# Reshaping a minibinder for SarZ

The target is the HTH-type transcriptional regulator SarZ.

Target sequence: MNLFDLTGYLVNRTDVKITNYFSKCLKPYQITPEQWAIICVLDEKKMTQKELSSSIDRNQTTVVRMVNLLEKKCIVSKEYNADDKRSHFIKLTKKGQQLQSELIPVVLDAHRRVTEGLSEEDLKQIQFYLNKLYQNVNKHLF

Starting binder: MKKLTSEERIEATAKRFFKKLLRLAEEELAKGTPESKKEGERIKEDAPRFYYFLYIWLFLFSLSQ

Folding the sequences together gives this model.
């Protein structure tokens, strides 16, 4: 059996390759793809670490580590949560907002290279098929 | 308050960036120089494609942990 013929393996291998390419593009800015994901979900929004964990589907230990690294770089800050003293809101700083703006042309250029030869309709269909596979699996796991 | 699923949060993020890109495109087009007009049109063309790309990437990123 050729592993490259398996649809699930192809999806996983493609994700790894896209993420590695993204990592290469982001390296001059000292931002990992995981950190970029956090910067994306915090755009114009603050979140608790639990909400971040849910938004990027990563366990809270991993999110705490990533947030602490971004805080050391002054890209994010922690804000008091009046509604729950046991948690903080995480938000982009002004430096973080500026970095996000600087990265937009970089990520747009990267996306154009990754999606070369694909139409908008092709991308829409990929989104649809991936969601379908995900939901089919969820039905049978729970 | 309704608790959003991971998929709904990914969609909301992609939509925010789509709107952000459209605003940036309008700002570039309004500057009126040949360079800014070219950049504005490029961003405008990118916005709907990047919406799906960002959704797909965040979706796959969430599955690869």
């Amino acid at each position: 059996m050729n592993l490259f013929d398996l649809t699930g393996y192809l999806v996983n291998r493609t994700d790894v390759k896209i993420t590695n390419y993204f990592s290469k593009c982001l390296k001059p800015y000292q931002i990992t793809p995981e950190q970029w994901a956090i910067i994306c979900v915090l755009d114009e929004k603050k979140m608790t670490q639990k909400e971040l964990s849910s938004s990027i589907d990563r366990n809270q230990t991993t999110v705490v580590r990533m947030v602490n690294l971004l805080e050391k770089k002054c890209i994010v800050s922690k804000e008091y949560n009046a509604d729950d003293k046991r948690s903080h809101f995480i938000k982009l700083t002004k430096k973080g907002q500026q970095l996000q703006s600087e990265l937009i042309p970089v990520v747009l250029d990267a996306h154009r290279r990754v999606t070369e030869g694909l139409s908008e309709e092709d991308l829409k269909q990929i989104q649809f098929y991936l969601n379908k596979l995900y939901q089919n699996v969820n039905k049978h796991l729970f | 308050m309704k608790k959003l699923t991971s998929e709904e949060r990914i969609e909301a993020t992609a939509k925010r960036f789509f709107k952000k890109l459209l605003r940036l495109a309008e700002e570039e087009l309004a500057k009126g120089t040949p360079e800014s007009k070219k950049e504005g049109e490029r961003i405008k063309e990118d916005a709907p494609r990047f919406y799906y790309f960002l959704y797909i990437w965040l979706f796959l990123f969430s599955l690869s942990q």

All structures here are computed, and each change in binding is a model's assessment of the interface rather than a measurement.

## The two helices against the target

The first design puts valine in place of the binder's Arg16, in helix 1, and tyrosine in place of Ile56, in helix 2. The predicted loss is large. Arg16 normally hydrogen-bonds to the backbone of target Val41 and Asp43, while Ile56 nestles against target Leu123, Ile126 and Gln127. Valine cannot make those bonds and tyrosine may be too bulky, but the model finds no reliable placement for this binder. The starting sequence remains the reference, the best design so far.

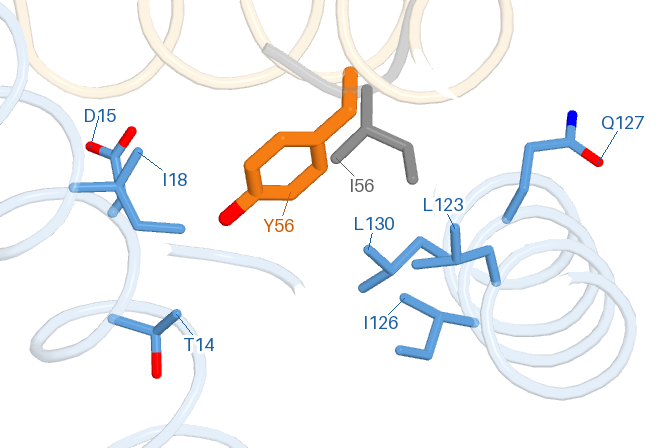
Tyrosine (orange) in place of Ile56 (gray), with target residues including Leu123, Ile126 and Gln127 in blue. These views use one predicted model apiece and draw its polar contacts as dashes; the text follows the consensus of the predictions, so the two can differ.

With methionine in place of Lys20 and arginine in place of Phe61, predicted binding is about the same. Met20 gives up a salt bridge to target Asp43 and a hydrogen bond to Gln100. Arg61 gains salt bridges to target Asp15 and Glu34, though it sits near the like-charged Arg58. These effects may cancel, and neither mutation is kept.

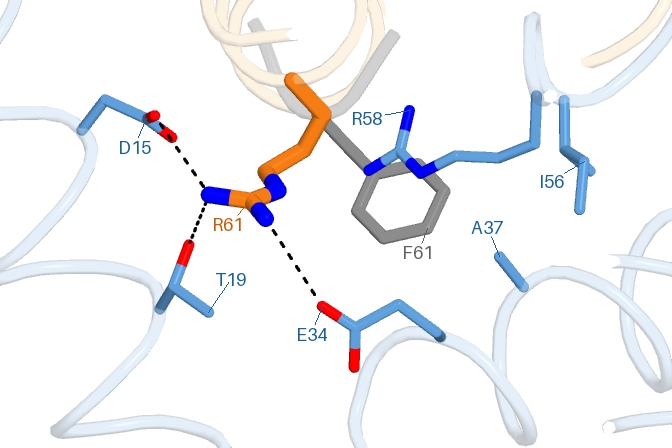
Arginine in place of Phe61, with target Asp15, Glu34 and Arg58.

Valine in place of Ser6, methionine in place of Thr13 and tyrosine in place of Phe59 are predicted to impair binding severely. Val6, early in helix 1, loses a hydrogen bond to the backbone of target Ser54, and Met13 keeps the same neighbors. Tyr59 bonds to target Asn131 but leaves Leu130, possibly a poor trade of hydrophobic packing for polarity.

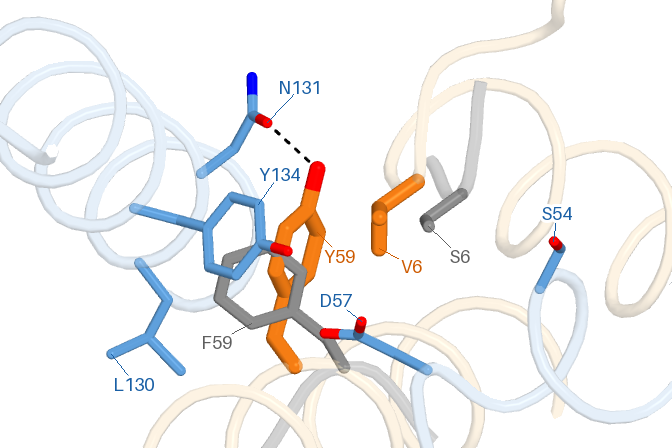
Tyrosine in place of Phe59 and valine in place of Ser6, with target Ser54, Leu130, Asn131 and Tyr134.

Next come alanine in place of Glu7, phenylalanine in place of Tyr51, isoleucine in place of Leu58 and leucine in place of Phe61. This design is predicted to bind far more weakly. Ala7 no longer reaches target Tyr134, positions 58 and 61 both leave target Ala37, and the binder's Trp57 loses its bond to target Thr19. Position 51 had little contact anyway, so looser packing late in helix 2 is a likelier cause.

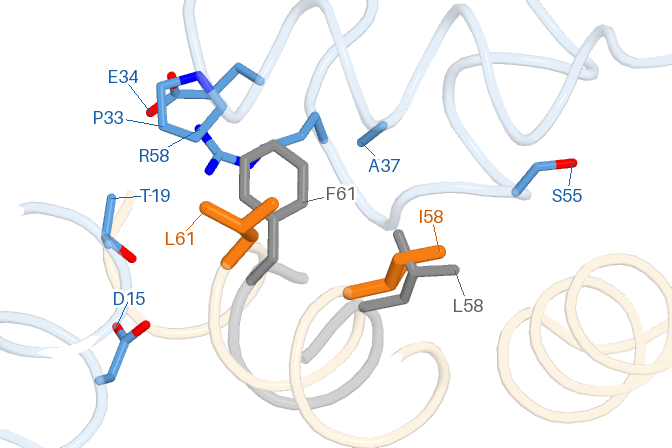
Leucine in place of Phe61 and isoleucine in place of Leu58, with target Thr19, Glu34 and Ala37.

Tyrosine in place of Arg42, glutamine in place of Arg49 and histidine in place of Leu60 bring another large predicted loss. In the reference, Arg42 pairs with target Asp109, Arg49 bonds to the backbone of target Thr115 and Leu118, and Leu60 rests on target Leu130. Any of these helix 2 contacts could matter, since the modelled complex is too uncertain to interpret.

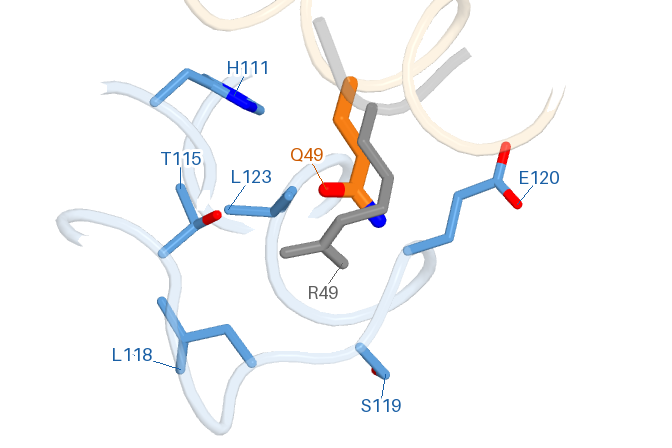
Glutamine in place of Arg49, with target Thr115, Leu118 and Glu120.

## The surface from Gln100 to Arg112

A design with methionine in place of Lys20, histidine in place of Leu24, leucine in place of Phe59 and asparagine in place of Ser64 is predicted to bind more tightly. In helix 1, Met20 lies across target Cys40, Asp43, Gln100 and Ile104. His24 keeps the contact with Ile104 and bonds to Gln100, perhaps making up for the bond that lysine supplied. Leu59 and Asn64 preserve their predecessors' contacts. All four mutations enter the new reference, with none tested alone.

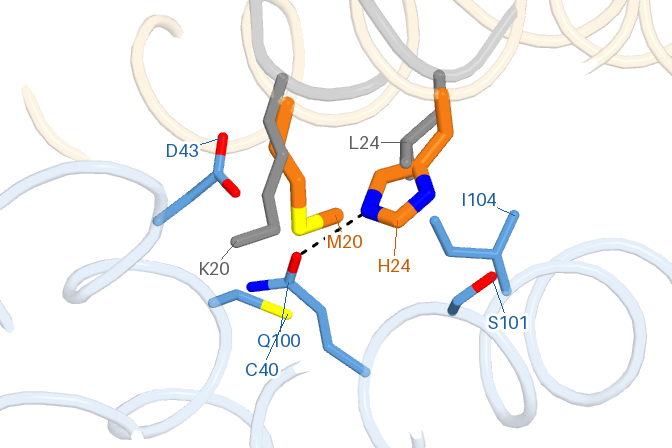
Methionine in place of Lys20 and histidine in place of Leu24, with the old binder overlaid on the new pose beside target Asp43, Gln100 and Ile104.

Lysine in place of Ser6, leucine in place of His24 and phenylalanine in place of Trp57 give a predicted loss. Lys6 gains a salt bridge to target Asp57, but Leu24 cannot bond to target Gln100, nor Phe57 to target Thr19. Histidine and tryptophan may suit these sites because their rings both pack and hydrogen-bond.

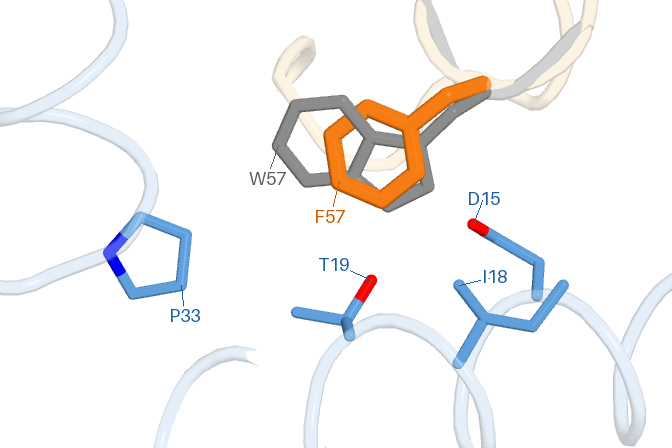
Phenylalanine in place of Trp57, with target Ile18, Thr19 and Pro33.

With tyrosine in place of Arg9, glutamine in place of Arg42 and tyrosine in place of Phe50, the binder is predicted to bind more weakly. Tyr9 loses a salt bridge to target Asp57, and Gln42 only grazes the target. Tyr50 bonds to target Trp36, but its hydroxyl may be costly to bury near target Val107 and Leu108.

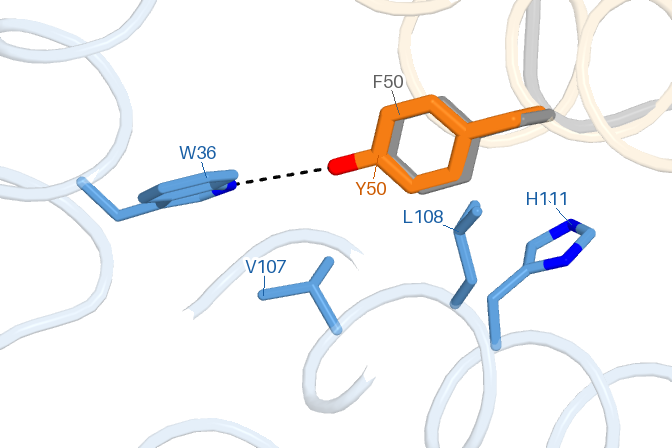
Tyrosine in place of Phe50, with target Trp36, Val107, Leu108 and His111.

Glutamate in place of Asp46, aspartate in place of Pro48 and lysine in place of Arg49 leave predicted binding essentially unchanged. Glu46 still pairs with target Arg112, and Lys49 still bonds to the backbone of target Thr115 and Leu118. Keeping those charges seems sufficient, even with Asp48 near the like-charged target Glu120. The reference stays as it is.

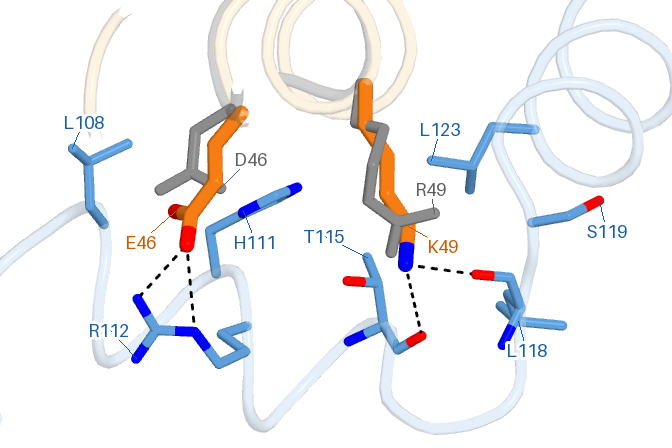
Lysine in place of Arg49 and glutamate in place of Asp46, with target Arg112, Thr115 and Leu118.

## Along helix 2 to Asp15 and Glu34

Leucine in place of Ile10, arginine in place of Asp46, asparagine in place of Tyr52 and tyrosine in place of Phe61 are predicted to impair binding sharply. Leu10 and Tyr61 keep their packing partners. Arg46 finds target Asp109 but now faces Arg112 with the same charge. Asn52 only brushes the target's Glu120, Leu123, Lys124 and Gln127, which tyrosine covered. Repulsion and lost packing are both plausible causes.

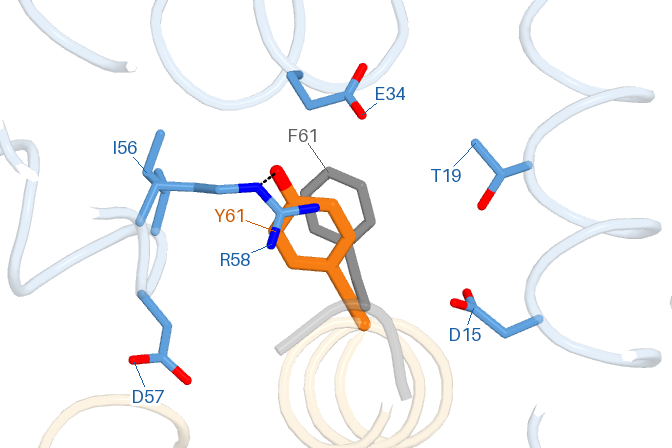
Tyrosine in place of Phe61, with target Asp15, Glu34 and Arg58.

Combining leucine in place of Ile10, methionine in place of Phe50 and arginine in place of Phe61 yields a predicted gain. Leu10 stays on target Tyr134, and the flexible, nonpolar Met50 still covers target Val107, Leu108 and His111. Arg61 again bridges target Asp15 and Glu34. That looks favorable, but it brought no net gain earlier, so the accompanying residues probably matter. This becomes the reference.

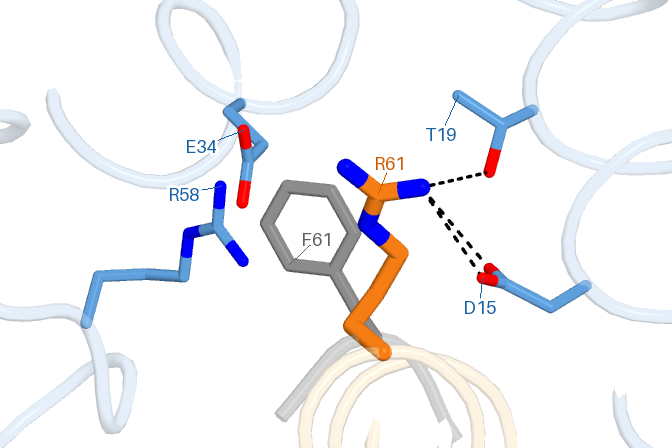
Arginine in place of Phe61, with target Asp15, Thr19, Glu34 and Arg58.

A large predicted loss follows from alanine in place of Leu21, lysine in place of Arg42 and aspartate in place of Glu45. Ala21, in helix 1, falls short of target Ile104. Lys42 keeps the salt bridge to target Asp109 but leaves Leu108, and Asp45 loses a marginal contact. Thinner coverage of this hydrophobic patch may be responsible.

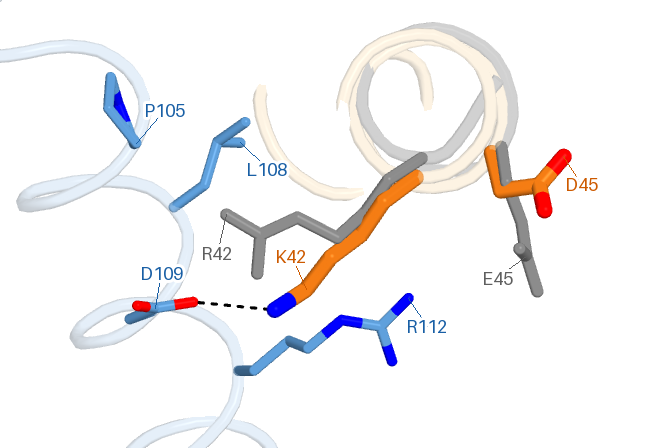
Lysine in place of Arg42 and aspartate in place of Glu45, with target Leu108, Asp109 and Arg112.

Methionine in place of Leu58 and glutamate in place of Leu59 are predicted to impair binding. Position 58 has little contact either way. Glu59 bonds to target Gln127 but leaves Tyr134 and sets a charge against Leu130, which suggests this site prefers a nonpolar side chain.

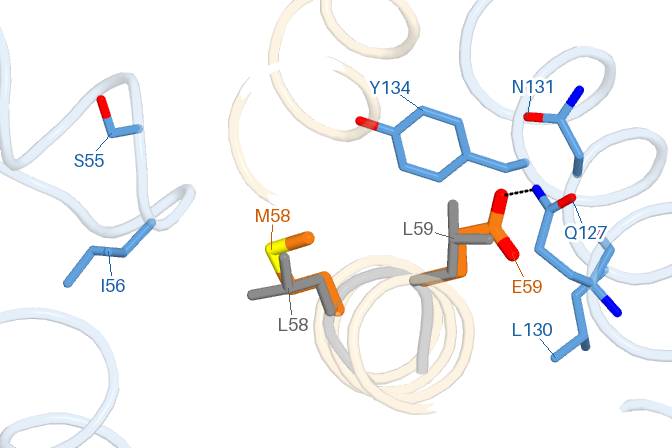
Glutamate in place of Leu59 and methionine in place of Leu58, with target Gln127, Leu130 and Tyr134.

## The nonpolar patches and their polar rims

The design with isoleucine in place of Leu21, methionine in place of Arg23 and glutamine in place of Leu60 is predicted to bind much more weakly. Ile21 slips off target Ile104, and Met23 forfeits salt bridges to target Asp43 and Glu44. Gln60 bonds to the backbone of target Val11, but puts a polar group beside Leu130. Each could contribute.

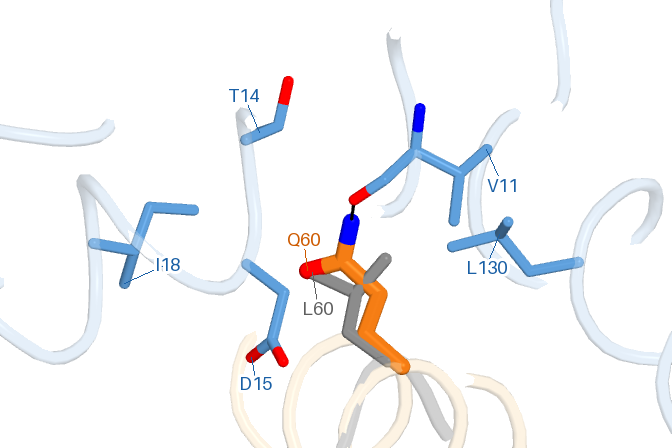
Glutamine in place of Leu60, with target Val11, Asp15 and Leu130.

Predicted binding falls steeply with methionine in place of Glu7, leucine in place of Phe17, serine in place of Ile43 and histidine in place of Arg61. Met7 loses a bond to target Gln135. The smaller Leu17 and Ser43 withdraw from target Trp36 and Ile104, respectively. His61 bonds to target Glu34 but makes neither of arginine's salt bridges. The damage is probably shared.

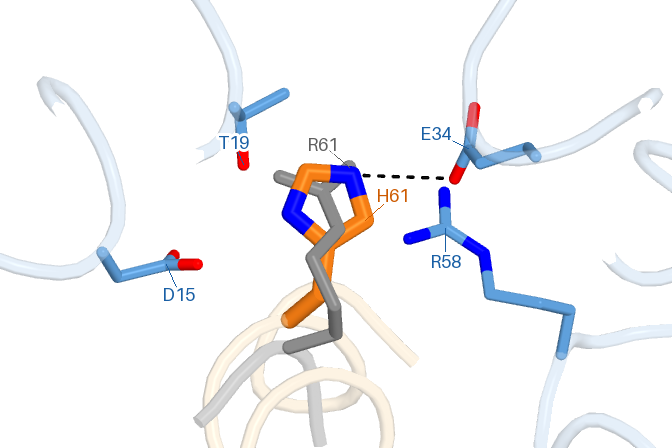
Histidine in place of Arg61, with target Asp15, Thr19 and Glu34.

Leucine in place of Glu39 and phenylalanine in place of Leu54, both in helix 2, are predicted to improve binding. Phe54 reaches target Ala37, where leucine had no lasting contact, and the binder's Trp57 settles there too. Leu39 only skims target Pro105 and Leu108, as glutamate did, although removing a charge may suit that nonpolar surface. Both mutations are kept.

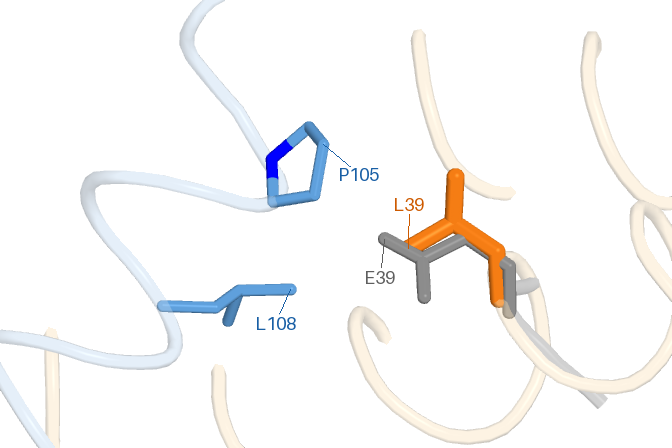
Leucine in place of Glu39, with target Pro105 and Leu108.

## What SarZ wants from a binder

This last design is the best overall, with a confidently modelled interface and a large predicted gain over the start. It carries Leu10, Met20, His24, Leu39, Met50, Phe54, Leu59, Arg61 and Asn64.

Final binder: MKKLTSEERLEATAKRFFKMLLRHAEEELAKGTPESKKLGERIKEDAPRMYYFFYIWLLLRSLNQ

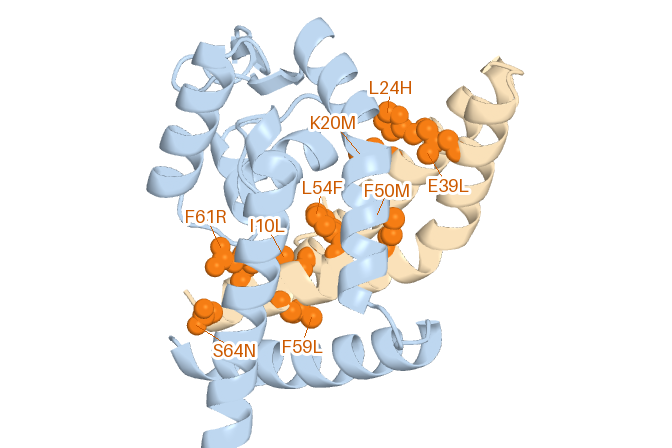
The final complex, with the target pale blue, the binder pale orange and the changed side chains as orange spheres.

Because mutations came in groups, preferences at single positions are inferences. The predictions favor a well-filled, largely nonpolar face on helix 2: Met50 on target Val107 and Leu108, Phe54 on Ala37, Ile56 on Leu123 and Ile126, and leucines at 59 and 60 on Leu130. The binder's Tyr52 and Phe53 add aromatic coverage, while its Phe17 and Leu21 appear worth preserving in helix 1.

Around that face, they favor polar groups matched to the target. Binder His24 and Trp57 hydrogen-bond to target Gln100 and Thr19. Arginines at 23, 42 and 61 meet the target's acidic residues, an acid at 46 meets target Arg112, and long basic side chains at 16 and 49 reach the target's backbone.

The predictions argue against shrinking the packing residues, reversing the charge at 46, or placing polar groups at 59 and 60, even when they add a hydrogen bond.